# Side-chain changes in a minibinder against a GCN5 family N-acetyltransferase

The target, a GCN5 family N-acetyltransferase from Micrococcales, had the sequence: MLLTYHRESVARLDPLTLYGILRLRLDVFVVEQAAAYPDLDGRDVEDGAELHWAADGPEVVATLRVLRDPDGALRVGRVATAARVRSHGVASGLMRRALERCVELDARAPVVLDAQAHLADWYARFGFVVDGAGFEEDGIPHVPMRRAPLTGLSATPARPRPGVGPTGVDPGSAPETLDAPEGGQLVGEHVCALSPEHRVEE

The starting minibinder, of 77 residues, had the sequence: NEYHPPTPEEMAAAILNFKKLSEQDKIVLNVGLRKAIKKSPEVAKELGSLYAKVADDPEAQEFMRETYAQAGLPLPQ

Here is the predicted structure of the unmutated complex.
């Protein structure tokens, strides 16, 4: 599998690529997860909105959306991964590149999302921390998460961190190749509970 | 809290230890590396020479190829 990673505004997207992105979102959220939520909420076409995707040849296999919120934060959402490429690191590769783009867009802006609660540990690998009270949407628990603006490479921390300190190395370093299990990844939207076999020690 | 880009020495150490980086550190490294190599051909050449030194880590080599391409620069041989 040879992946390429892309981003673009809706106004500049090739129509067939846009169709592939929206089809993937529909397949994951509506068909697979049975979420009766209007996925096309008008925000895909906002000024500064970006659709990001991973492609396997001509096929869109993962996507997410980057928006600018009114308070100046950048917002990641609509995270969806095709079932056939789950647990292959595709969502992780896409998320890392989207966050690099967020820094390019505004190095001083935090990045926010509403995660399904069972995915909080996955987002934490990218520097997101819980940033408010949990809530339910369509019966699924969610938690707001925030990634602070970058300050630099990890220094010697006051306490151990994965991959940096000489102590407290997590015995279960999570590989980048593990993503959310079947049912896709949805930030702040409808996501099914993950099965235990997709849990990987971080 | 202001962003403090990594120094060339810190970026070199991070590249050589890429397998140990968190996802957050990889993001910081990409942003810092792109800025540094755009500003200084000398830094671009010096850090680019690490490409051959991480040949046992295909992810690190892909990271470097992508980061240099994002900066509009070839990797030195």
């Amino acid at each position: 599998m040879l992946l390429t990673y892309h981003r673009e505004s809706v106004a500049r997207l090739d129509p067939l690529t846009l169709y592939g992105i929206l089809r993937l979102r529909l397949d994951v959220f509506v068909v697979e997860q049975a979420a009766a939520y209007p996925d096309l909420d008008g925000r895909d076409v906002e000024d500064g909105a970006e659709l990001h995707w991973a492609a396997d040849g001509p096929e869109v296999v993962a996507t997410l959306r980057v928006l600018r919120d009114p308070d100046g934060a950048l917002r990641v959402g609509r995270v969806a991964t095709a079932a056939r490429v789950r647990s292959h690191g595709v969502a992780s590769g896409l998320m890392r590149r989207a966050l690099e783009r967020c820094v390019e867009l505004d190095a001083r802006a935090p990045v926010v999302l509403d995660a399904q609660a069972h995915l909080a540990d996955w987002y934490a690998r990218f520097g997101f921390v819980v940033d408010g009270a949990g809530f339910e949407e369509d019966g699924i628990p969610h938690v707001p998460m925030r990634r602070a603006p970058l300050t630099g490479l990890s220094a010697t921390p006051a306490r151990p961190r994965p991959g940096v300190g000489p102590t407290g190395v997590d015995p279960g370093s999570a590989p980048e190749t593990l993503d959310a299990p079947e049912g896709g990844q949805l930030v702040g939207e409808h996501v099914c509970a993950l099965s235990p076999e997709h849990r990987v020690e971080e | 809290n202001e962003y403090h880009p990594p120094t060339p020495e810190e970026m070199a150490a991070a590249i050589l230890n890429f397998k140990k980086l968190s996802e957050q550190d990889k993001i910081v490294l990409n942003v810092g590396l792109r800025k540094a190599i755009k500003k200084s051909p000398e830094v671009a050449k010096e850090l680019g020479s690490l490409y051959a030194k991480v040949a046992d880590d295909p992810e690190a080599q892909e990271f470097m190829r992508e980061t240099y391409a994002q900066a509009g620069l070839p990797l030195p041989q």

The site on the target combined a charged and hydrophobic helical surface (R96 to E104), helical residues R125 and F126, strand residue R147 and a loop including L150 to S154. The binder lay against it through helix 2, its N-terminal loop and part of helix 4. Every structure and outcome described here was computed, and none was measured.

## 1. Y3->F and D25->A

It was through Y3->F and D25->A that the binder was first modified, and its predicted affinity rose. In the N-terminal loop, F3 kept the tyrosine's contact with target L150 but not with T151. In helix 2, A25 gave up packing on target L153 and hydrogen bonding to S154. The binder shifted, and its H4, P6 and V28 also lost contacts with that target loop. These losses did not explain the gain, and neither change was isolated. Both were carried forward in the current lead.

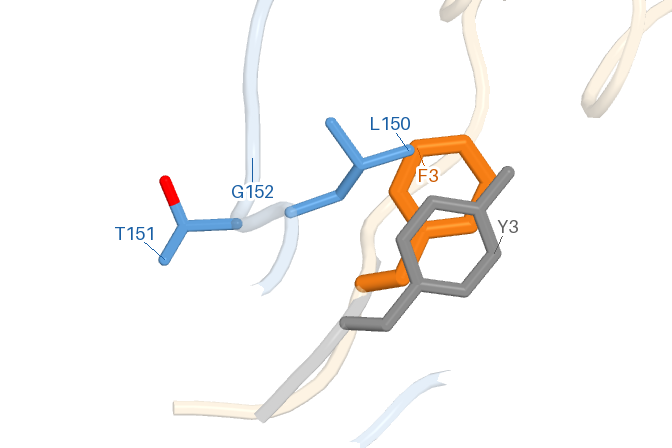
Y3->F beside target L150, T151 and G152, with the old side chain gray, the new one orange and target residues blue. Each close-up shows one of several predicted models, with close polar atoms joined by dashes; the text counts only contacts that most of the models share.

## 2. D57->W

The D57->W variant was predicted to bind about as well as the current lead. Neither aspartate nor tryptophan at this binder loop position made lasting contact with the target, which probably explained the tolerance of so different a side chain. The change was not kept.

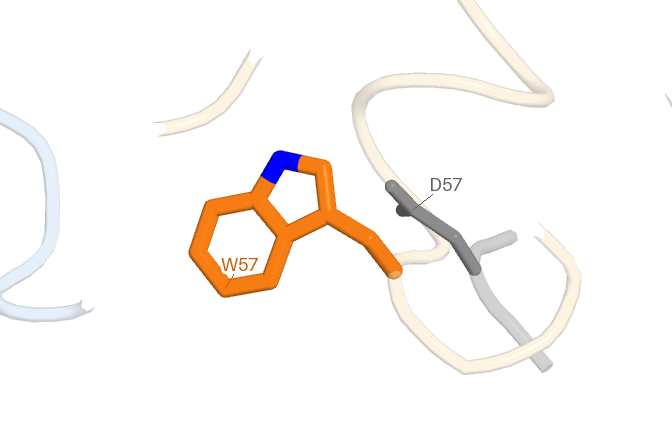
D57->W, with no target residue near enough to be drawn.

## 3. A25->D, V28->L and D57->W

The predicted effect of A25->D, V28->L and D57->W on binding was negative. D25 recovered its contacts with target L153 and S154, and L28 lay against L150, G152 and L153. The binder moved, however, and its Q24 lost hydrogen bonds to target R125 and R147, while its E62 lost a salt bridge to R97. The longer leucine may have levered helix 2 away from those partners, although it was never tested alone. The current lead stood.

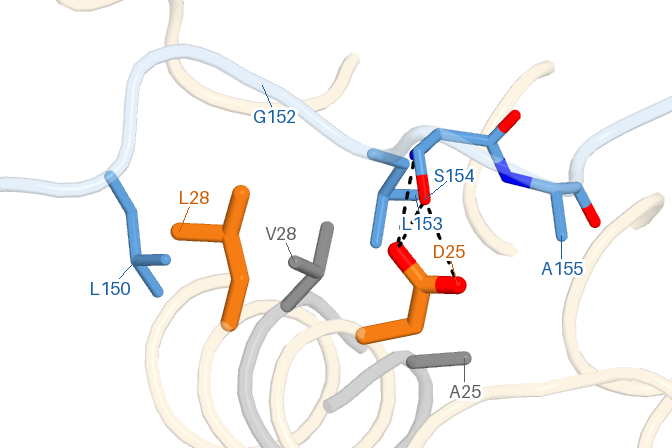
V28->L and A25->D beside target L150 and G152 to A155.

## 4. E2->R, E23->L and L29->Y

Predicted affinity following E2->R, E23->L and L29->Y fell far below that of the current lead, and no reliable bound arrangement emerged. In helix 2, E23 had formed salt bridges with target R96 and R125, which leucine could not make, and L29 had rested on target A155, where tyrosine may have been too bulky. Binder E2 had only grazed the target. The cause could not be singled out, and all were discarded.

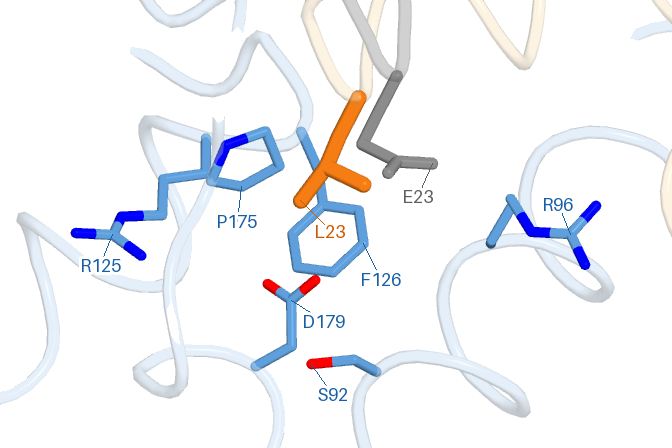
E23->L among target R96, R125 and F126.

## 5. E66->R

The binder was next modified through E66->R, and its predicted affinity held steady. In helix 4, glutamate had paired with target R97. Arginine paired with target E100 instead and packed against R97, but brought its positive charge close to R96 and R97. Attraction and repulsion may have balanced on this mixed surface. E66 was retained.

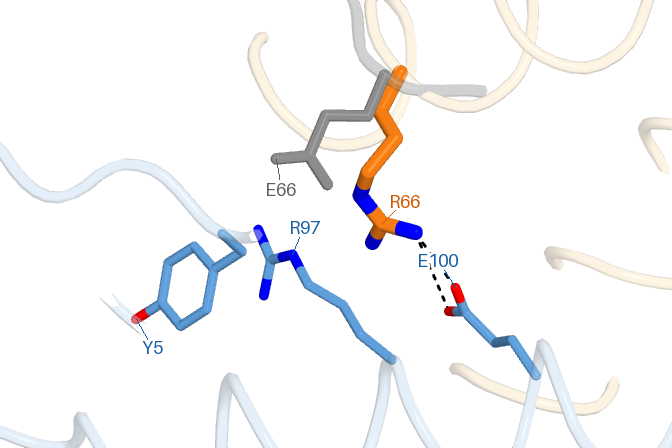
E66->R beside target R97 and E100.

## 6. E2->D

The E2->D variant was expected to bind about as avidly as the current lead. Both acidic residues merely brushed target T151 and G152, so shortening this N-terminal side chain apparently left little to gain or lose. The change was not adopted.

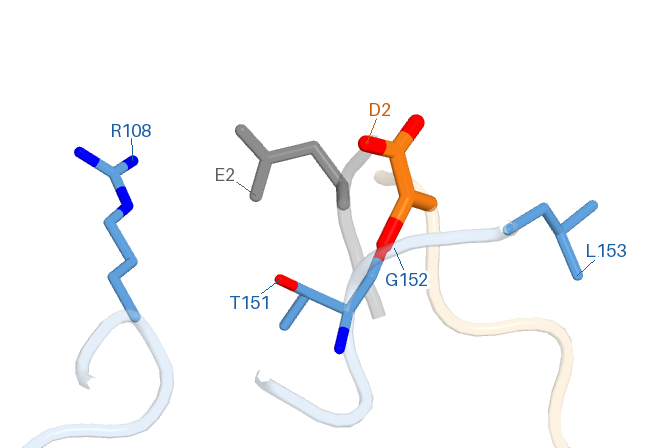
E2->D near target R108 and T151 to L153.

## 7. E23->Y, A25->E and N30->R

The computed effect of E23->Y, A25->E and N30->R, all in helix 2, was positive. The binder took up a different pose. Y23 lacked the glutamate's salt bridges to target R96 and R125 but set an aromatic side chain against F126. E25 reached target L153 and hydrogen-bonded to S154. R30 added a salt bridge to the asparagine's packing on target E100, despite the nearby positive charge of R96. Any of these could have contributed, and together they defined the current lead.

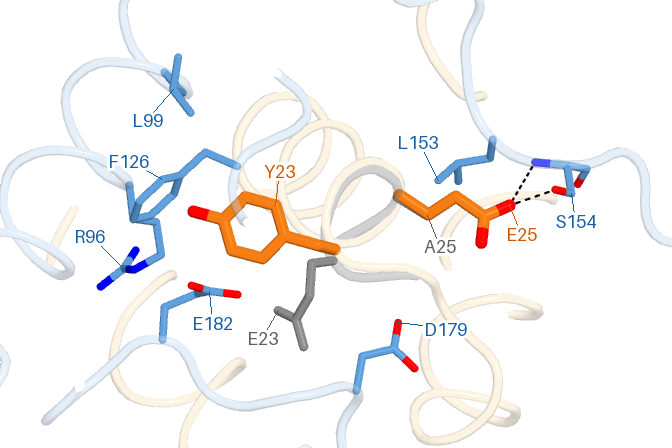
E23->Y and A25->E near target R96, F126, L153 and S154, with the old binder laid onto the new pose.

## 8. L21->K and K26->F

After L21->K and K26->F, predicted affinity dropped sharply relative to the current lead, and the binder could not be placed with confidence. Neither L21, in the loop before helix 2, nor K26, within that helix, had been in steady contact with the target, so lost contacts offered no explanation. Exchanging hydrophobic and charged character at these positions may have disturbed the binder's own structure. Both changes were dropped.

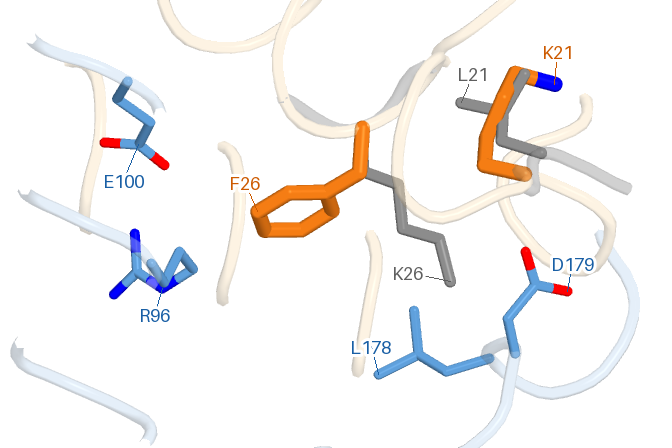
K26->F and L21->K near target R96, E100, L178 and D179, with the variant laid onto the earlier pose.

## 9. E25->D

With E25->D as the only modification, the binder's predicted affinity rose. Like glutamate, aspartate packed against target L153, but its hydrogen bond went to the backbone of S154. The pose shifted, and binder L29 lost contact with L153. The shorter acid plausibly fitted the target loop better in this setting, although design 3 had shown that aspartate did not guarantee a gain. This design became the current lead.

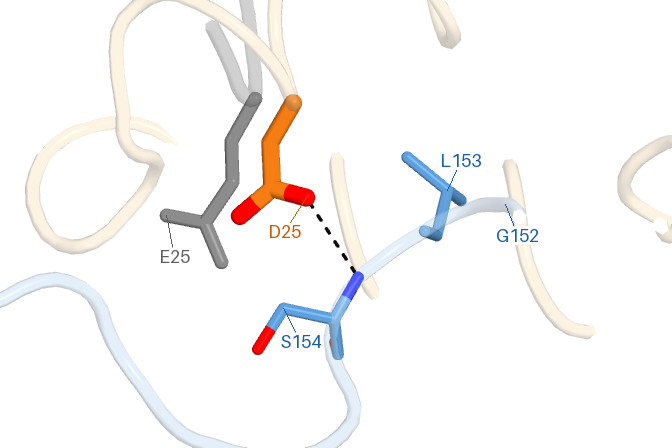
E25->D beside target G152, L153 and S154.

## 10. D25->Y and I27->M

The variant carrying D25->Y and I27->M was predicted to bind far less avidly than the current lead, with no dependable model of the complex. Tyrosine put a large ring where aspartate had met target L153 and S154. Methionine replaced the branched isoleucine that had rested on target L99 and E100 with a more flexible chain. Either could have unseated helix 2, and neither was kept.

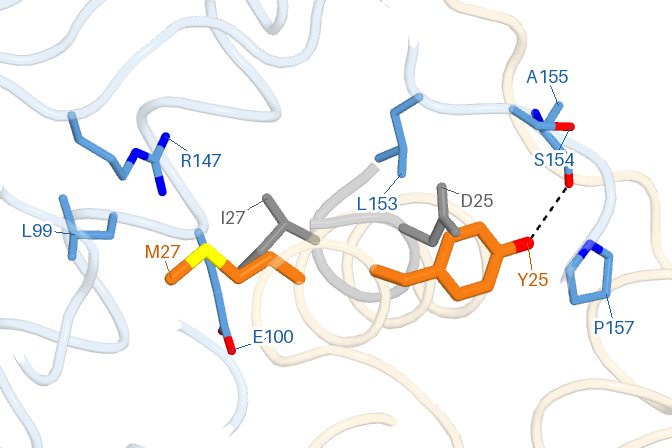
I27->M and D25->Y near target L99, E100, L153 and S154.

## 11. Y23->H

The predicted effect of Y23->H on binding was negative. Histidine still touched target F126 and added packing on R125 and a hydrogen bond to R96. Yet the binder shifted: its Q24 lost the hydrogen bond to the F126 backbone, its F3 left target A107, and its K26 replaced R30 near the like-charged R96. The larger tyrosine ring seemed to seat helix 2 more favorably, and it was retained.

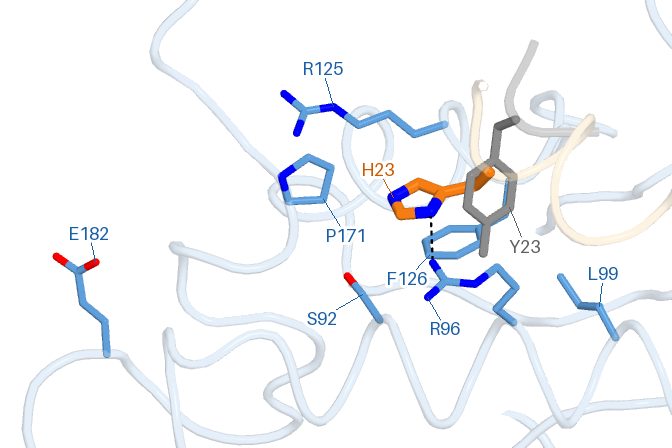
Y23->H among target R96, L99, R125 and F126.

## 12. Y23->E

Predicted affinity following Y23->E, with the current lead as reference, decreased. Glutamate restored the salt bridge to target R96 and stayed against F126. As with histidine, however, the pose moved, binder Q24 lost its bond to the F126 backbone and binder K26 approached R96. The two designs suggested that the placement afforded by tyrosine outweighed a polar link to R96. Y23 stayed.

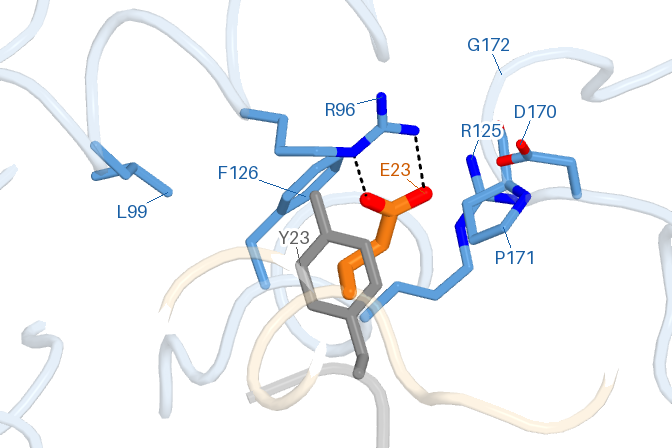
Y23->E among target R96, L99, R125 and F126.

## 13. E2->V, A14->G and D25->W

The binder was modified through E2->V, A14->G and D25->W, and its predicted affinity fell steeply. No trustworthy pose was obtained. Binder E2 and A14 had been marginal to the interface, though glycine could have loosened helix 1. Tryptophan removed the aspartate's bond to target S154 and may have crowded that loop, echoing design 10, but again the aromatic residue was not tested alone. The current lead was unchanged.

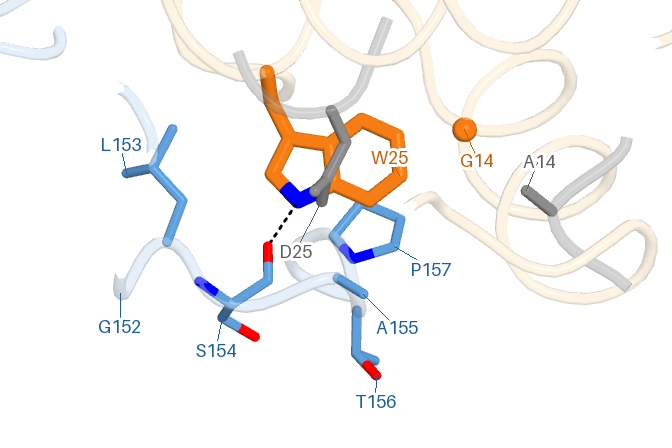
D25->W and A14->G beside target G152 to P157.

## 14. P6->Q

The P6->Q variant was expected to bind much less avidly than the current lead, and its position on the target was uncertain. Binder P6 had packed against target L153. Since design 1 had improved while losing that contact, packing alone was an incomplete explanation. Proline also restricts the backbone, and may have held the N-terminal loop in a shape that the flexible, polar glutamine could not maintain. P6 was kept.

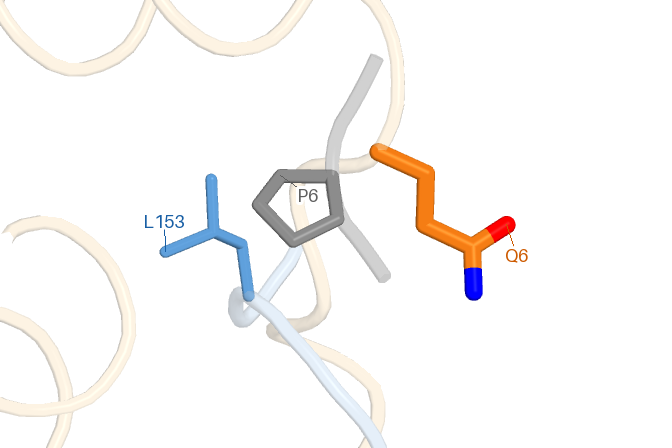
P6->Q beside target L153, with the variant laid onto the earlier pose.

## 15. E2->D, Q24->R and D25->E

The computed effect of E2->D, Q24->R and D25->E was strongly negative, leaving no well-defined complex. Binder Q24 had hydrogen-bonded to target R147 and the F126 backbone while packing on L150, and arginine there would probably be repelled by R147. Because E2->D had been neutral earlier and E25 had been tolerated in design 7, Q24->R was the likeliest cause, though it was not isolated. None was carried forward.

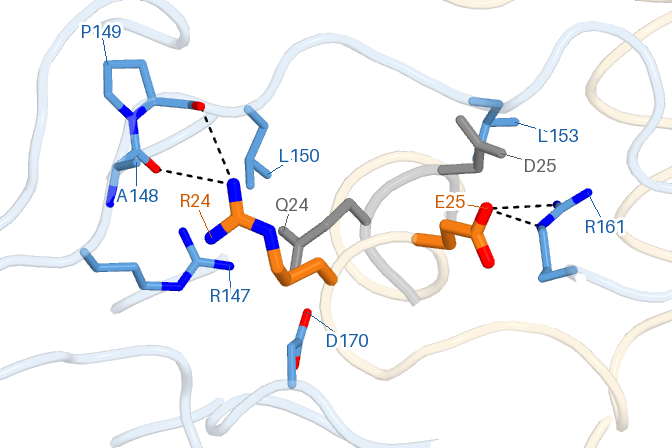
Q24->R and D25->E near target R147, L150 and L153.

## 16. F3->I and K20->M

Predicted affinity after F3->I and K20->M decreased relative to the current lead. Phenylalanine had spanned target A107, L150, T151 and G152, whereas isoleucine met only A107 and R108, although binder I27 gained contact with L150. Position 20, in helix 1, stayed at the fringe of the interface with either residue. Loss of the ring's reach was thus the more plausible cause, and both changes were set aside.

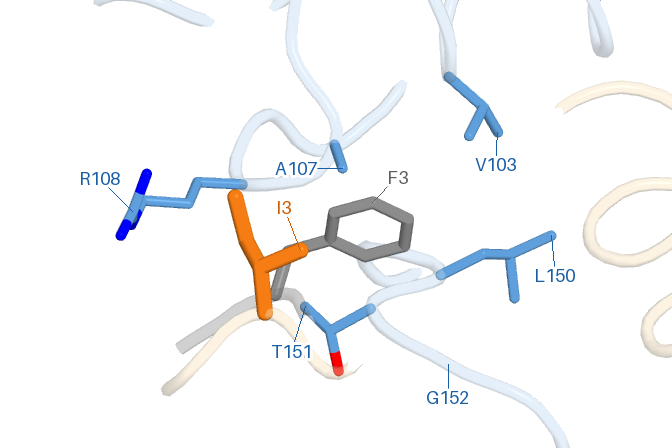
F3->I among target A107, R108 and L150 to G152.

## 17. P6->K, E66->R and Q70->W

It was through P6->K, E66->R and Q70->W that the binder was modified, and its predicted affinity fell markedly, with no credible pose. Lysine displaced the proline that had met target L153. In helix 4, arginine removed the glutamate's salt bridges to target R96 and R97, and tryptophan added bulk near R96. Design 14 suggested that losing proline could have sufficed, though the other changes may have contributed. The current lead stood.

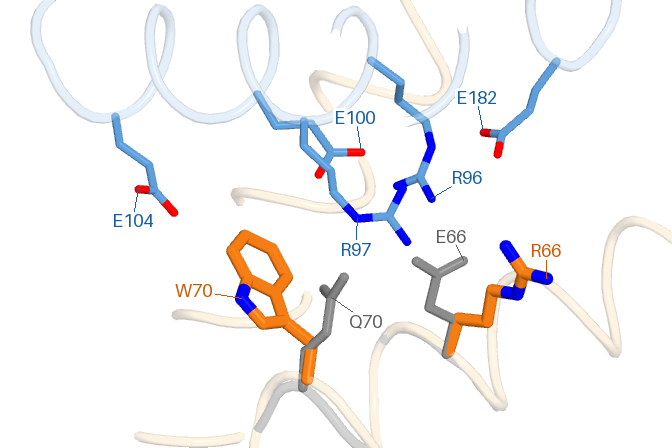
E66->R and Q70->W near target R96, R97, E100 and E104, with the variant laid onto the earlier pose.

## What the target favored

Design 9 was the best overall, with a confidently modelled interface and far better predicted binding than the start. Its net changes were Y3->F, E23->Y and N30->R, position 25 having returned to aspartate.

Its sequence was: NEFHPPTPEEMAAAILNFKKLSYQDKIVLRVGLRKAIKKSPEVAKELGSLYAKVADDPEAQEFMRETYAQAGLPLPQ

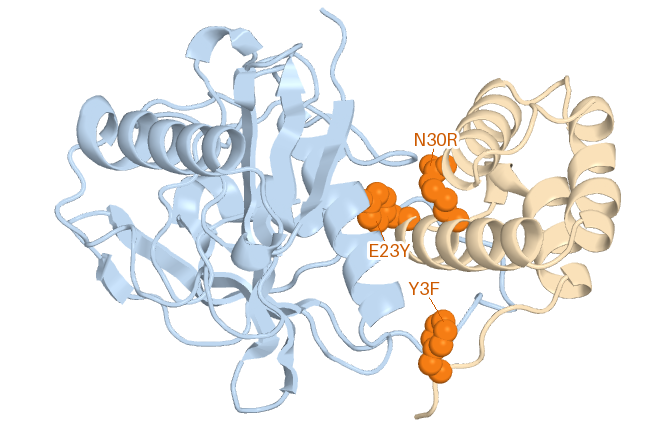
The final complex, with the target pale blue, the binder pale orange and side chains differing from the start shown as orange spheres.

The predictions favored an interface carried by helix 2 and the N-terminal loop. Single changes gave the firmest evidence, supporting tyrosine at binder position 23 against target F126, aspartate over glutamate at 25 against L153 and S154, and proline at 6 beside L153.

Less directly, they favored phenylalanine at 3 between target A107 and the L150 loop, and a neutral hydrogen-bonding glutamine at 24 beside R147. Branched hydrophobic residues at binder positions 27, 28 and 31 covered target L99, L150, L153 and V103. Around them, binder R30 and R34 met the acidic E100 and E104 patch, while binder E66 met R96 and R97, although arginine at 66 had been tolerated in an earlier lead.

The predictions argued against replacing binder P6 or trading Y23 for histidine or glutamate to reach target R96. They also cautioned, from combined changes only, against large aromatic residues at 25, a positive charge at 24, a longer side chain at 28 and the paired replacement of L21 and K26.